Student: The target is a type II toxin-antitoxin system PemK/MazF family toxin from Coriobacteriia, with this sequence: MTSSTPRLEQWEVWIAYVRFADNPNKGKARPVLVYNEDGDAYLCFKITSKIGDTPFKSIVLDDWKSLGLAKRSRLQLEPQYKIAKSEFGTRIGKASSELASRIEAEFRKLNGSTPS

The starting design is a 94-residue minibinder: MSEFEEFKKLIEEDVKLGKEYIKELRKNGTKKSKLKFQIFLIAIEDIFDEFFPEPEEGMKKFIEKMSEEEKKQFEEIMKKLEEMMKEFEEAMKQ

Folding the sequences together gives this model.
Amino acid sequence: MTSSTPRLEQWEVWIAYVRFADNPNKGKARPVLVYNEDGDAYLCFKITSKIGDTPFKSIVLDDWKSLGLAKRSRLQLEPQYKIAKSEFGTRIGKASSELASRIEAEFRKLNGSTPS
Amino acid sequence: MSEFEEFKKLIEEDVKLGKEYIKELRKNGTKKSKLKFQIFLIAIEDIFDEFFPEPEEGMKKFIEKMSEEEKKQFEEIMKKLEEMMKEFEEAMKQ
């Protein structure tokens, strides 16, 4: 074994420590979806169980059981969260290729200056 | 649906779901129960974080908007949530 930290793959779902934007000395453990490696960190999407109306561009995760989640949740597409490799705890699942394709499509619309 | 009714519905659903998980734990007693509990606790906390992004001031403002009937319902649902969470923790020790 050549690494002291777990190797993460794109589309894996992990419990990770996510810092608050307005108080980065604090945070909480929560599920995230791994998107891209960025140096010693990963860019991730936050997963939240609050399904109702939201100002954040999101995808509802109807297949939440296969993702290792405890209830129906939504994947928040923006902002992305940069999470150090040492702050990942437990892998709980992985997105299917179908979900991954949907995420890429929706994320590209957001980055393509989609009108709000 | 009002903001209070949305909150109440989500917490009621979590109480029901927690009771179902407690039944599963008591029947099967899995080693993955601590992880399931952690994930479920996080899911419940998400409801509070998103309704109360400023925890102390947000909760105060939320309660101040409630009618007396809504305050009574809020107290009842919070008691049910606390009781379910306590029972869940006890089942996890099995």

Where do they meet?

Tutor: The binder's second helix crosses a nonpolar patch formed by target I15, L69, A70 and I92, then runs past the positively charged target K28 and R30 to the target loop from S49 to I51. Its first helix reaches target A70 and K71. All structures and binding effects here come from computed models rather than measurements.

Student: Take the binder substitutions L17F and I39K. L17 rests against target K71, and I39 against target L69, A70 and I92. Should this mutant be considered a downgrade from the start, our baseline?

Tutor: Yes, a large predicted downgrade, with no reliable bound arrangement. Putting a charge on the nonpolar patch is a plausible cause, though L17F may contribute.

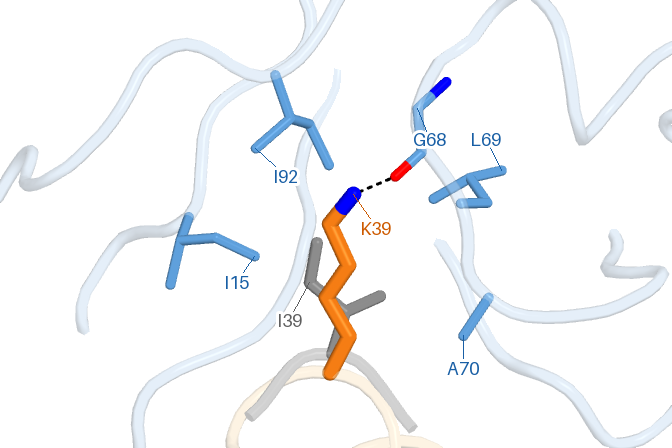
I39K beside target L69, A70 and I92, with the old side chain gray, the new one orange and target residues blue. Dashes in these pictures mark polar contacts in a single prediction; the text goes by what most predictions agree on, which may be fewer bonds.

Student: Summarise the consequence of L17F with A43L. Binder L17 and A43 both touch target K71, and A43's backbone hydrogen-bonds to target S49.

Tutor: Reduced predicted binding, so the baseline stays. L43 keeps those contacts and adds target P31, but F17 only grazes target K71, and binder I39 loses target L69. The two larger side chains may shift how the helices sit.

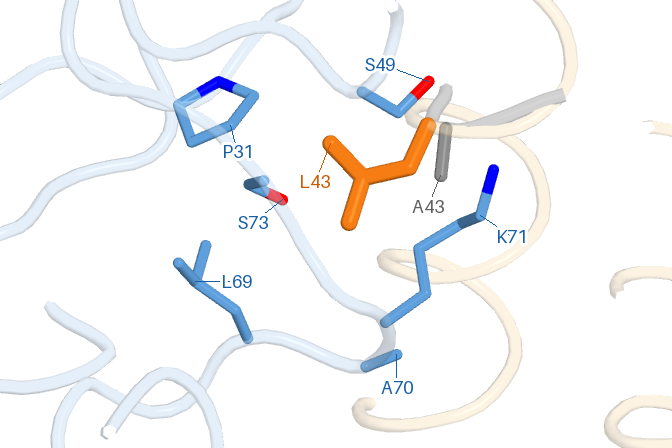
A43L with target P31, S49 and K71.

Student: Binder D49 forms a salt bridge with target K28. Binder E50 forms one with target R74, hydrogen-bonds to target T48 and touches target K50. Estimate whether D49E with E50Q improves, impairs or maintains binding.

Tutor: It likely improves binding, and becomes the baseline. E49 keeps its salt bridge. Q50 trades target T48 and R74 for packing and a backbone hydrogen bond at target I51. Binder K36 also gains hydrogen bonds to the backbone of target G68 and L69. These may outweigh the losses, which include binder E6's salt bridge to target K50.

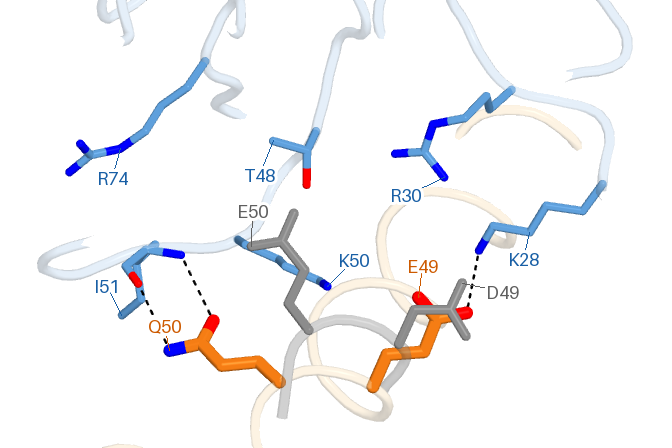
E50Q and D49E with target K28, T48, K50, I51 and R74.

Student: How would L17N with I39P change engagement? Binder L17 touches target K71, and I39 now covers the whole nonpolar patch.

Tutor: It weakens predicted engagement. N17 hydrogen-bonds to target A70's backbone, but binder Y21 loses its own bond there, and P39 retains only target I92. Proline probably covers the patch poorly and may distort the helix.

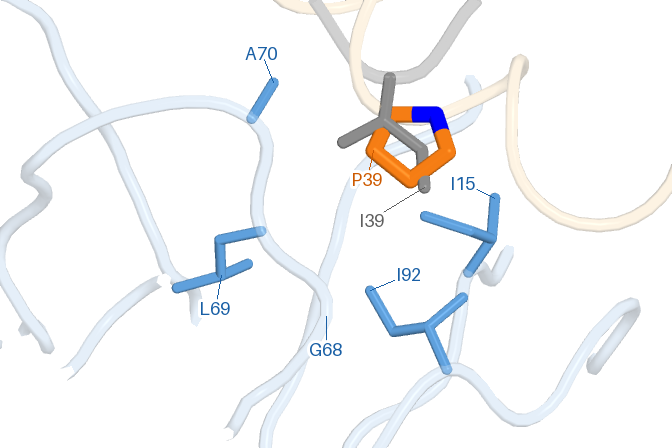
I39P with target I15, L69, A70 and I92.

Student: What's the effect of L17V with Q50N? Binder L17 meets target K71, while Q50 lies against target K50 and I51.

Tutor: Negative, and strongly so in the prediction. V17 merely brushes target A70, N50 loses target I51, and binder K36 loses its hydrogen bonds. Asparagine has glutamine's amide but is one carbon shorter, so it may not reach the loop's backbone.

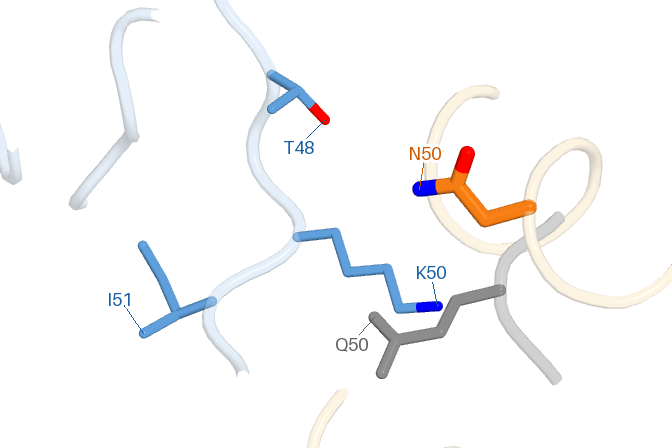
Q50N with target T48, K50 and I51.

Student: Binder F40 sits on target A70, and E49 pairs with target K28. Is F40H with E49N a downgrade?

Tutor: Yes, a steep one is predicted. H40 still meets target A70, but neutral N49 cannot form the salt bridge. The lost charge may be responsible, as may the more polar ring at 40.

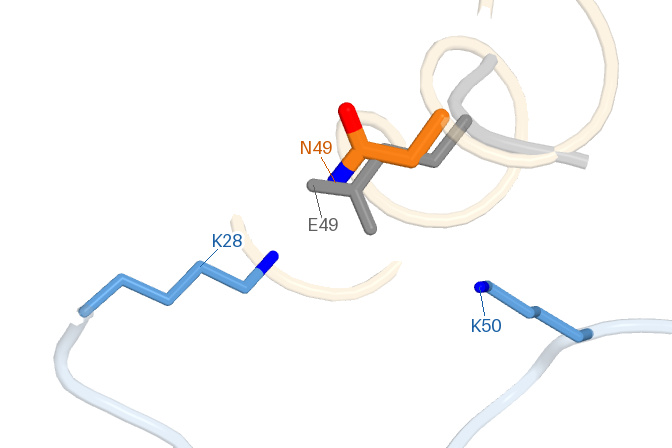
E49N with target K28 and K50.

Student: Summarise E6K with I44L. Binder E6 only grazes target I51, and I44 has no lasting contact with the target.

Tutor: Enhanced predicted binding, making this the baseline. Neither new residue holds a steady target contact, and binder F40 eases away from target A70, so the contacts don't explain the gain.

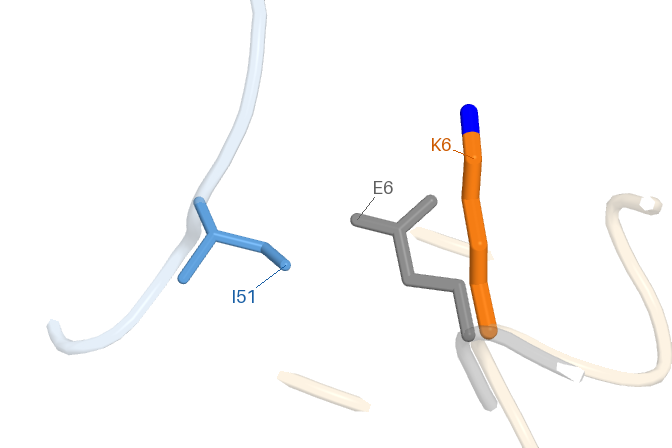
E6K with target I51.

Student: Binder E45 has a salt bridge to target K28, and Q50 hydrogen-bonds to target I51's backbone. What is your estimate for E45R with Q50K?

Tutor: It likely impairs binding severely. R45 bonds to target A29's backbone but brings positive charge close to target K28 and R30. The new lysine loses glutamine's hydrogen bond, and binder D46 loses its bridge to target K28. Repulsion and a looser hold on the loop probably add up.

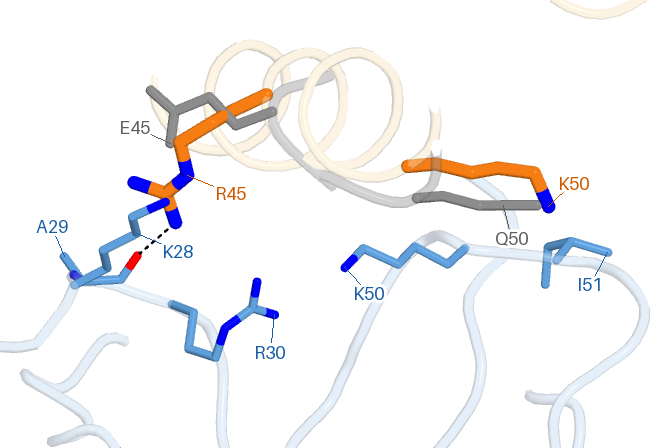
E45R and Q50K with target K28, R30, K50 and I51.

Student: Binder Y21 bonds to target A70's backbone. Binder D46 bridges target K28 and R30 and hydrogen-bonds to target T48 and S49. How would Y21L with D46W change engagement?

Tutor: It is expected to weaken engagement greatly, and no dependable placement emerges. Leucine lacks tyrosine's hydroxyl, and bulky, neutral tryptophan seems ill suited to replace an acid at the centre of a polar network.

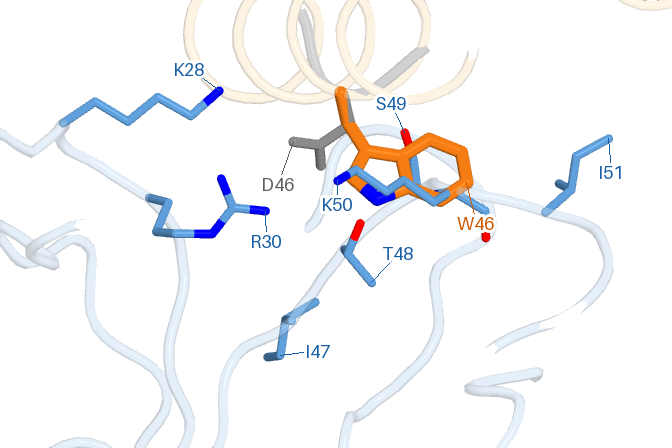
D46W laid onto the earlier design's pose, with target K28, R30, T48 and S49.

Student: And L17M with A43L? Binder L17 now only skims target A70 and K71, while A43 contacts target S49 and K71.

Tutor: Neutral, as modelled, so the baseline stays. M17 reaches target W64 and K71, and L43 adds target T48, but binder D46 loses its bridge to target K28. Gains and losses may cancel. A43L fares worse alongside L17F in the starting design, so its partner or background seems to matter.

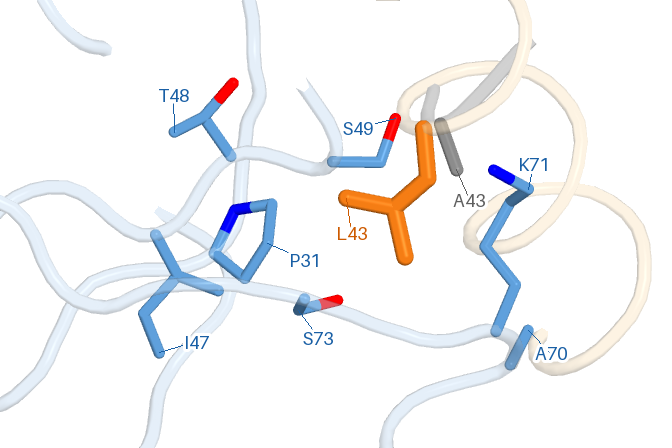
A43L with target T48, S49 and K71.

Student: Binder F40 lightly touches target A70, and A43 has its backbone bond to target S49. Should F40L with A43V count as a downgrade?

Tutor: Yes, a large one by prediction. L40 rests on target A70, but V43 loses the backbone bond, and binder K36 loses its bonds to target G68 and L69. Valine branches close to the backbone, which might hinder the helix's approach in a way alanine and leucine don't.

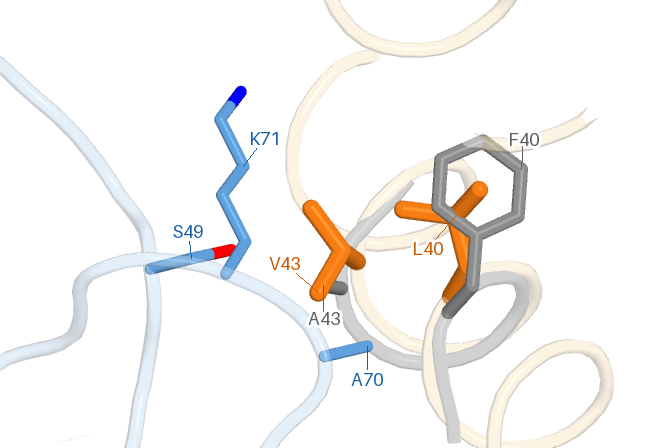
A43V and F40L with target S49, A70 and K71.

Student: Summarise E45G with Q50K, where binder E45 pairs with target K28 and Q50 bonds to target I51.

Tutor: Reduced predicted binding. Both interactions disappear. The drop is smaller than with E45R and Q50K on the same baseline, suggesting that a positive charge at 45 costs more than simply removing the acid.

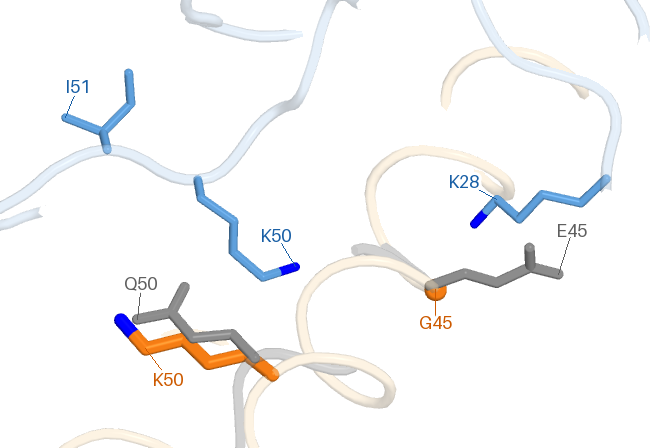
Q50K and E45G with target K28, K50 and I51.

Student: Binder L17 skims target A70 and K71, and I42 leans on target R30. Does L17I with I42Y improve, impair or maintain binding?

Tutor: It likely maintains binding, and isn't carried forward. I17 remains at the fringe, while Y42 lies against target I15 and A29 instead, apparently an even exchange.

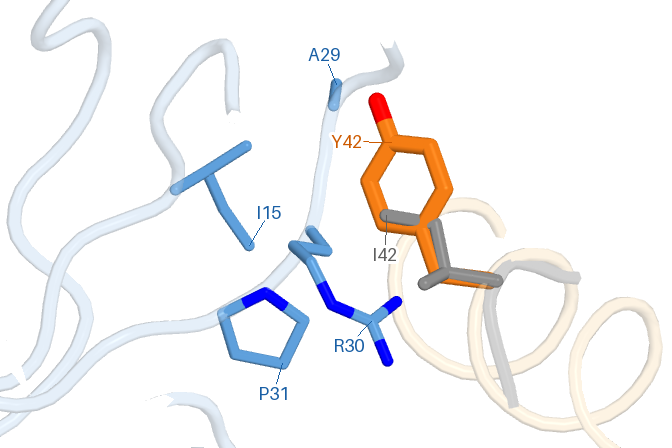
I42Y with target I15, A29 and R30.

Student: How would D14W with D46W alter engagement? Binder D14 forms a salt bridge with target K71, and D46 with target K28 and R30.

Tutor: It sharply weakens computed engagement, leaving no trustworthy bound model. Two acids facing positive charges become large neutral rings. Both mutants containing D46W fare this way, which implicates it, although it never appears alone.

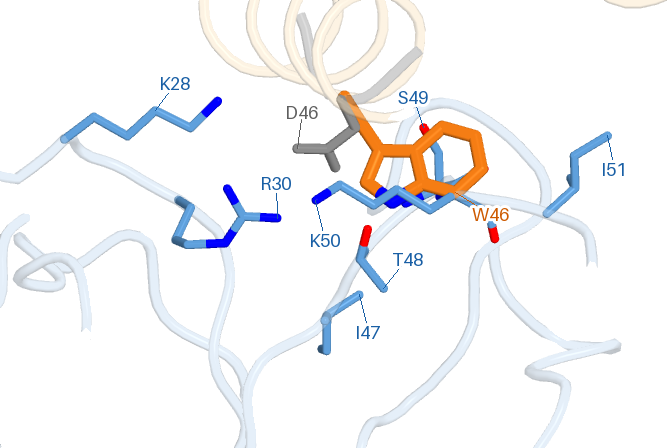
D46W superimposed on the earlier design's pose, with target K28, R30, T48 and S49.

Student: Binder I39 covers the nonpolar patch, and F40 brushes target A70. A verdict on I39F with F40W?

Tutor: Negative, by a wide predicted margin. The binder's position becomes too uncertain to read contacts from. Two enlarged neighbours may be more than the patch can accommodate.

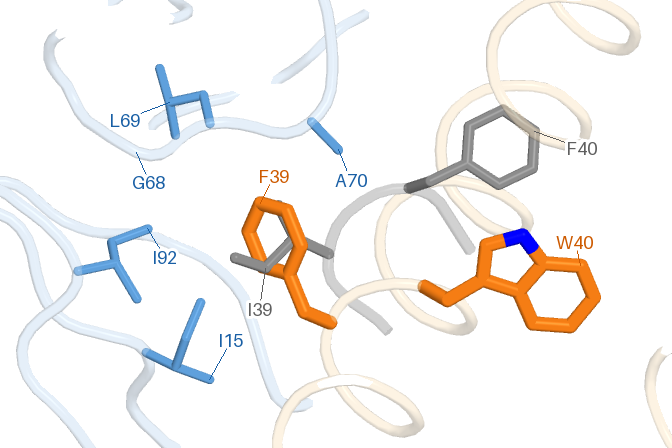
I39F and F40W with target I15, L69, A70 and I92.

Student: Binder L10, in the first helix, touches target I51, while F52, in a loop, has no stable target contact. Is L10V with F52M a downgrade?

Tutor: No, a predicted upgrade, and it becomes the baseline. V10 still meets target I51, and binder F51 now joins it, while M52 stays off the interface. Perhaps the smaller valine makes room for F51, but either substitution could be responsible.

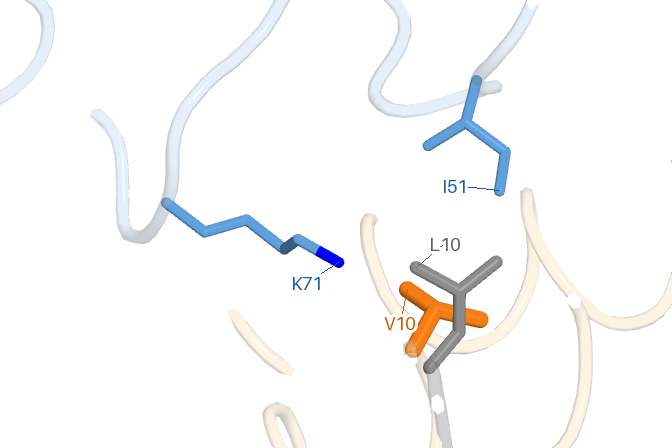
L10V with target I51 and K71.

Student: Summarise I39P with E49N, given binder I39 on the nonpolar patch and E49 paired with target K28.

Tutor: Reduced binding is expected. P39 scarcely reaches the patch, and N49 loses the salt bridge. Binder Q38 and I42 pick up target I15, seemingly too little to compensate.

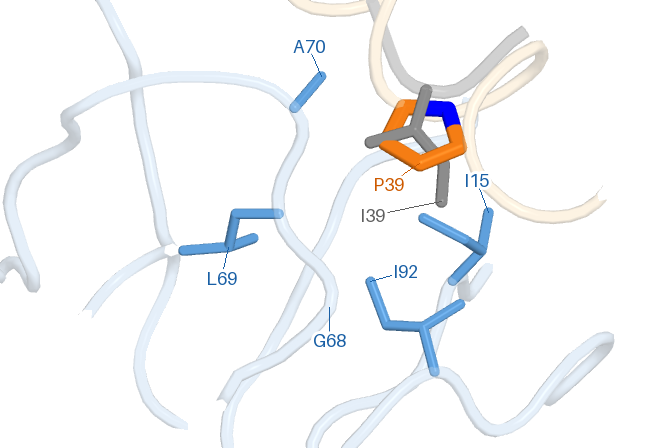
I39P with target I15, G68, A70 and I92.

Student: Which design is best overall?

Tutor: The one carrying E6K, L10V, I44L, D49E, E50Q and F52M. It has a confidently modelled interface and is predicted to bind far better than the start: MSEFEKFKKVIEEDVKLGKEYIKELRKNGTKKSKLKFQIFLIALEDIFEQFMPEPEEGMKKFIEKMSEEEKKQFEEIMKKLEEMMKEFEEAMKQ

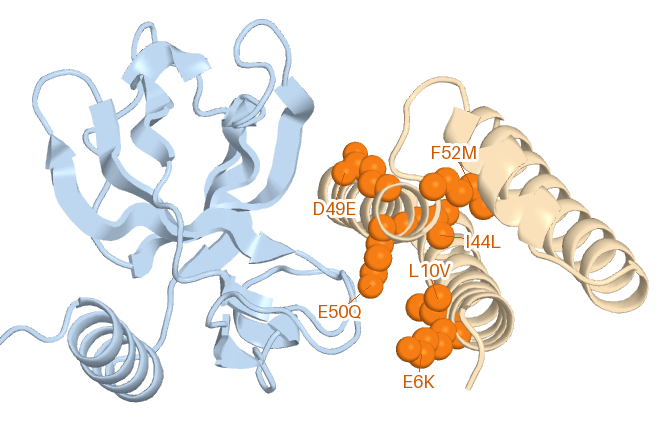
The final complex, with the target pale blue, the binder pale orange and side chains that differ from the start as orange spheres.

Student: So what does this target want from a binder?

Tutor: The predictions favor acids at binder positions 45, 46 and 49, facing target K28 and R30, and retain one at 14 beside target K71. They favor isoleucine at 39 on the nonpolar patch and glutamine at 50 reaching target I51's backbone, with binder V10 and F51 packed nearby. Binder Y21, K36 and A43 supply further hydrogen bonds to the target's loops, while positions 17 and 42 accept some other hydrophobic side chains.

Because the substitutions come in pairs, individual blame is tentative. Still, the predictions argue against positive charge at 45, losing the acid at 46 or 49, asparagine or lysine at 50, valine at 43, and lysine, proline or a bulky ring at 39.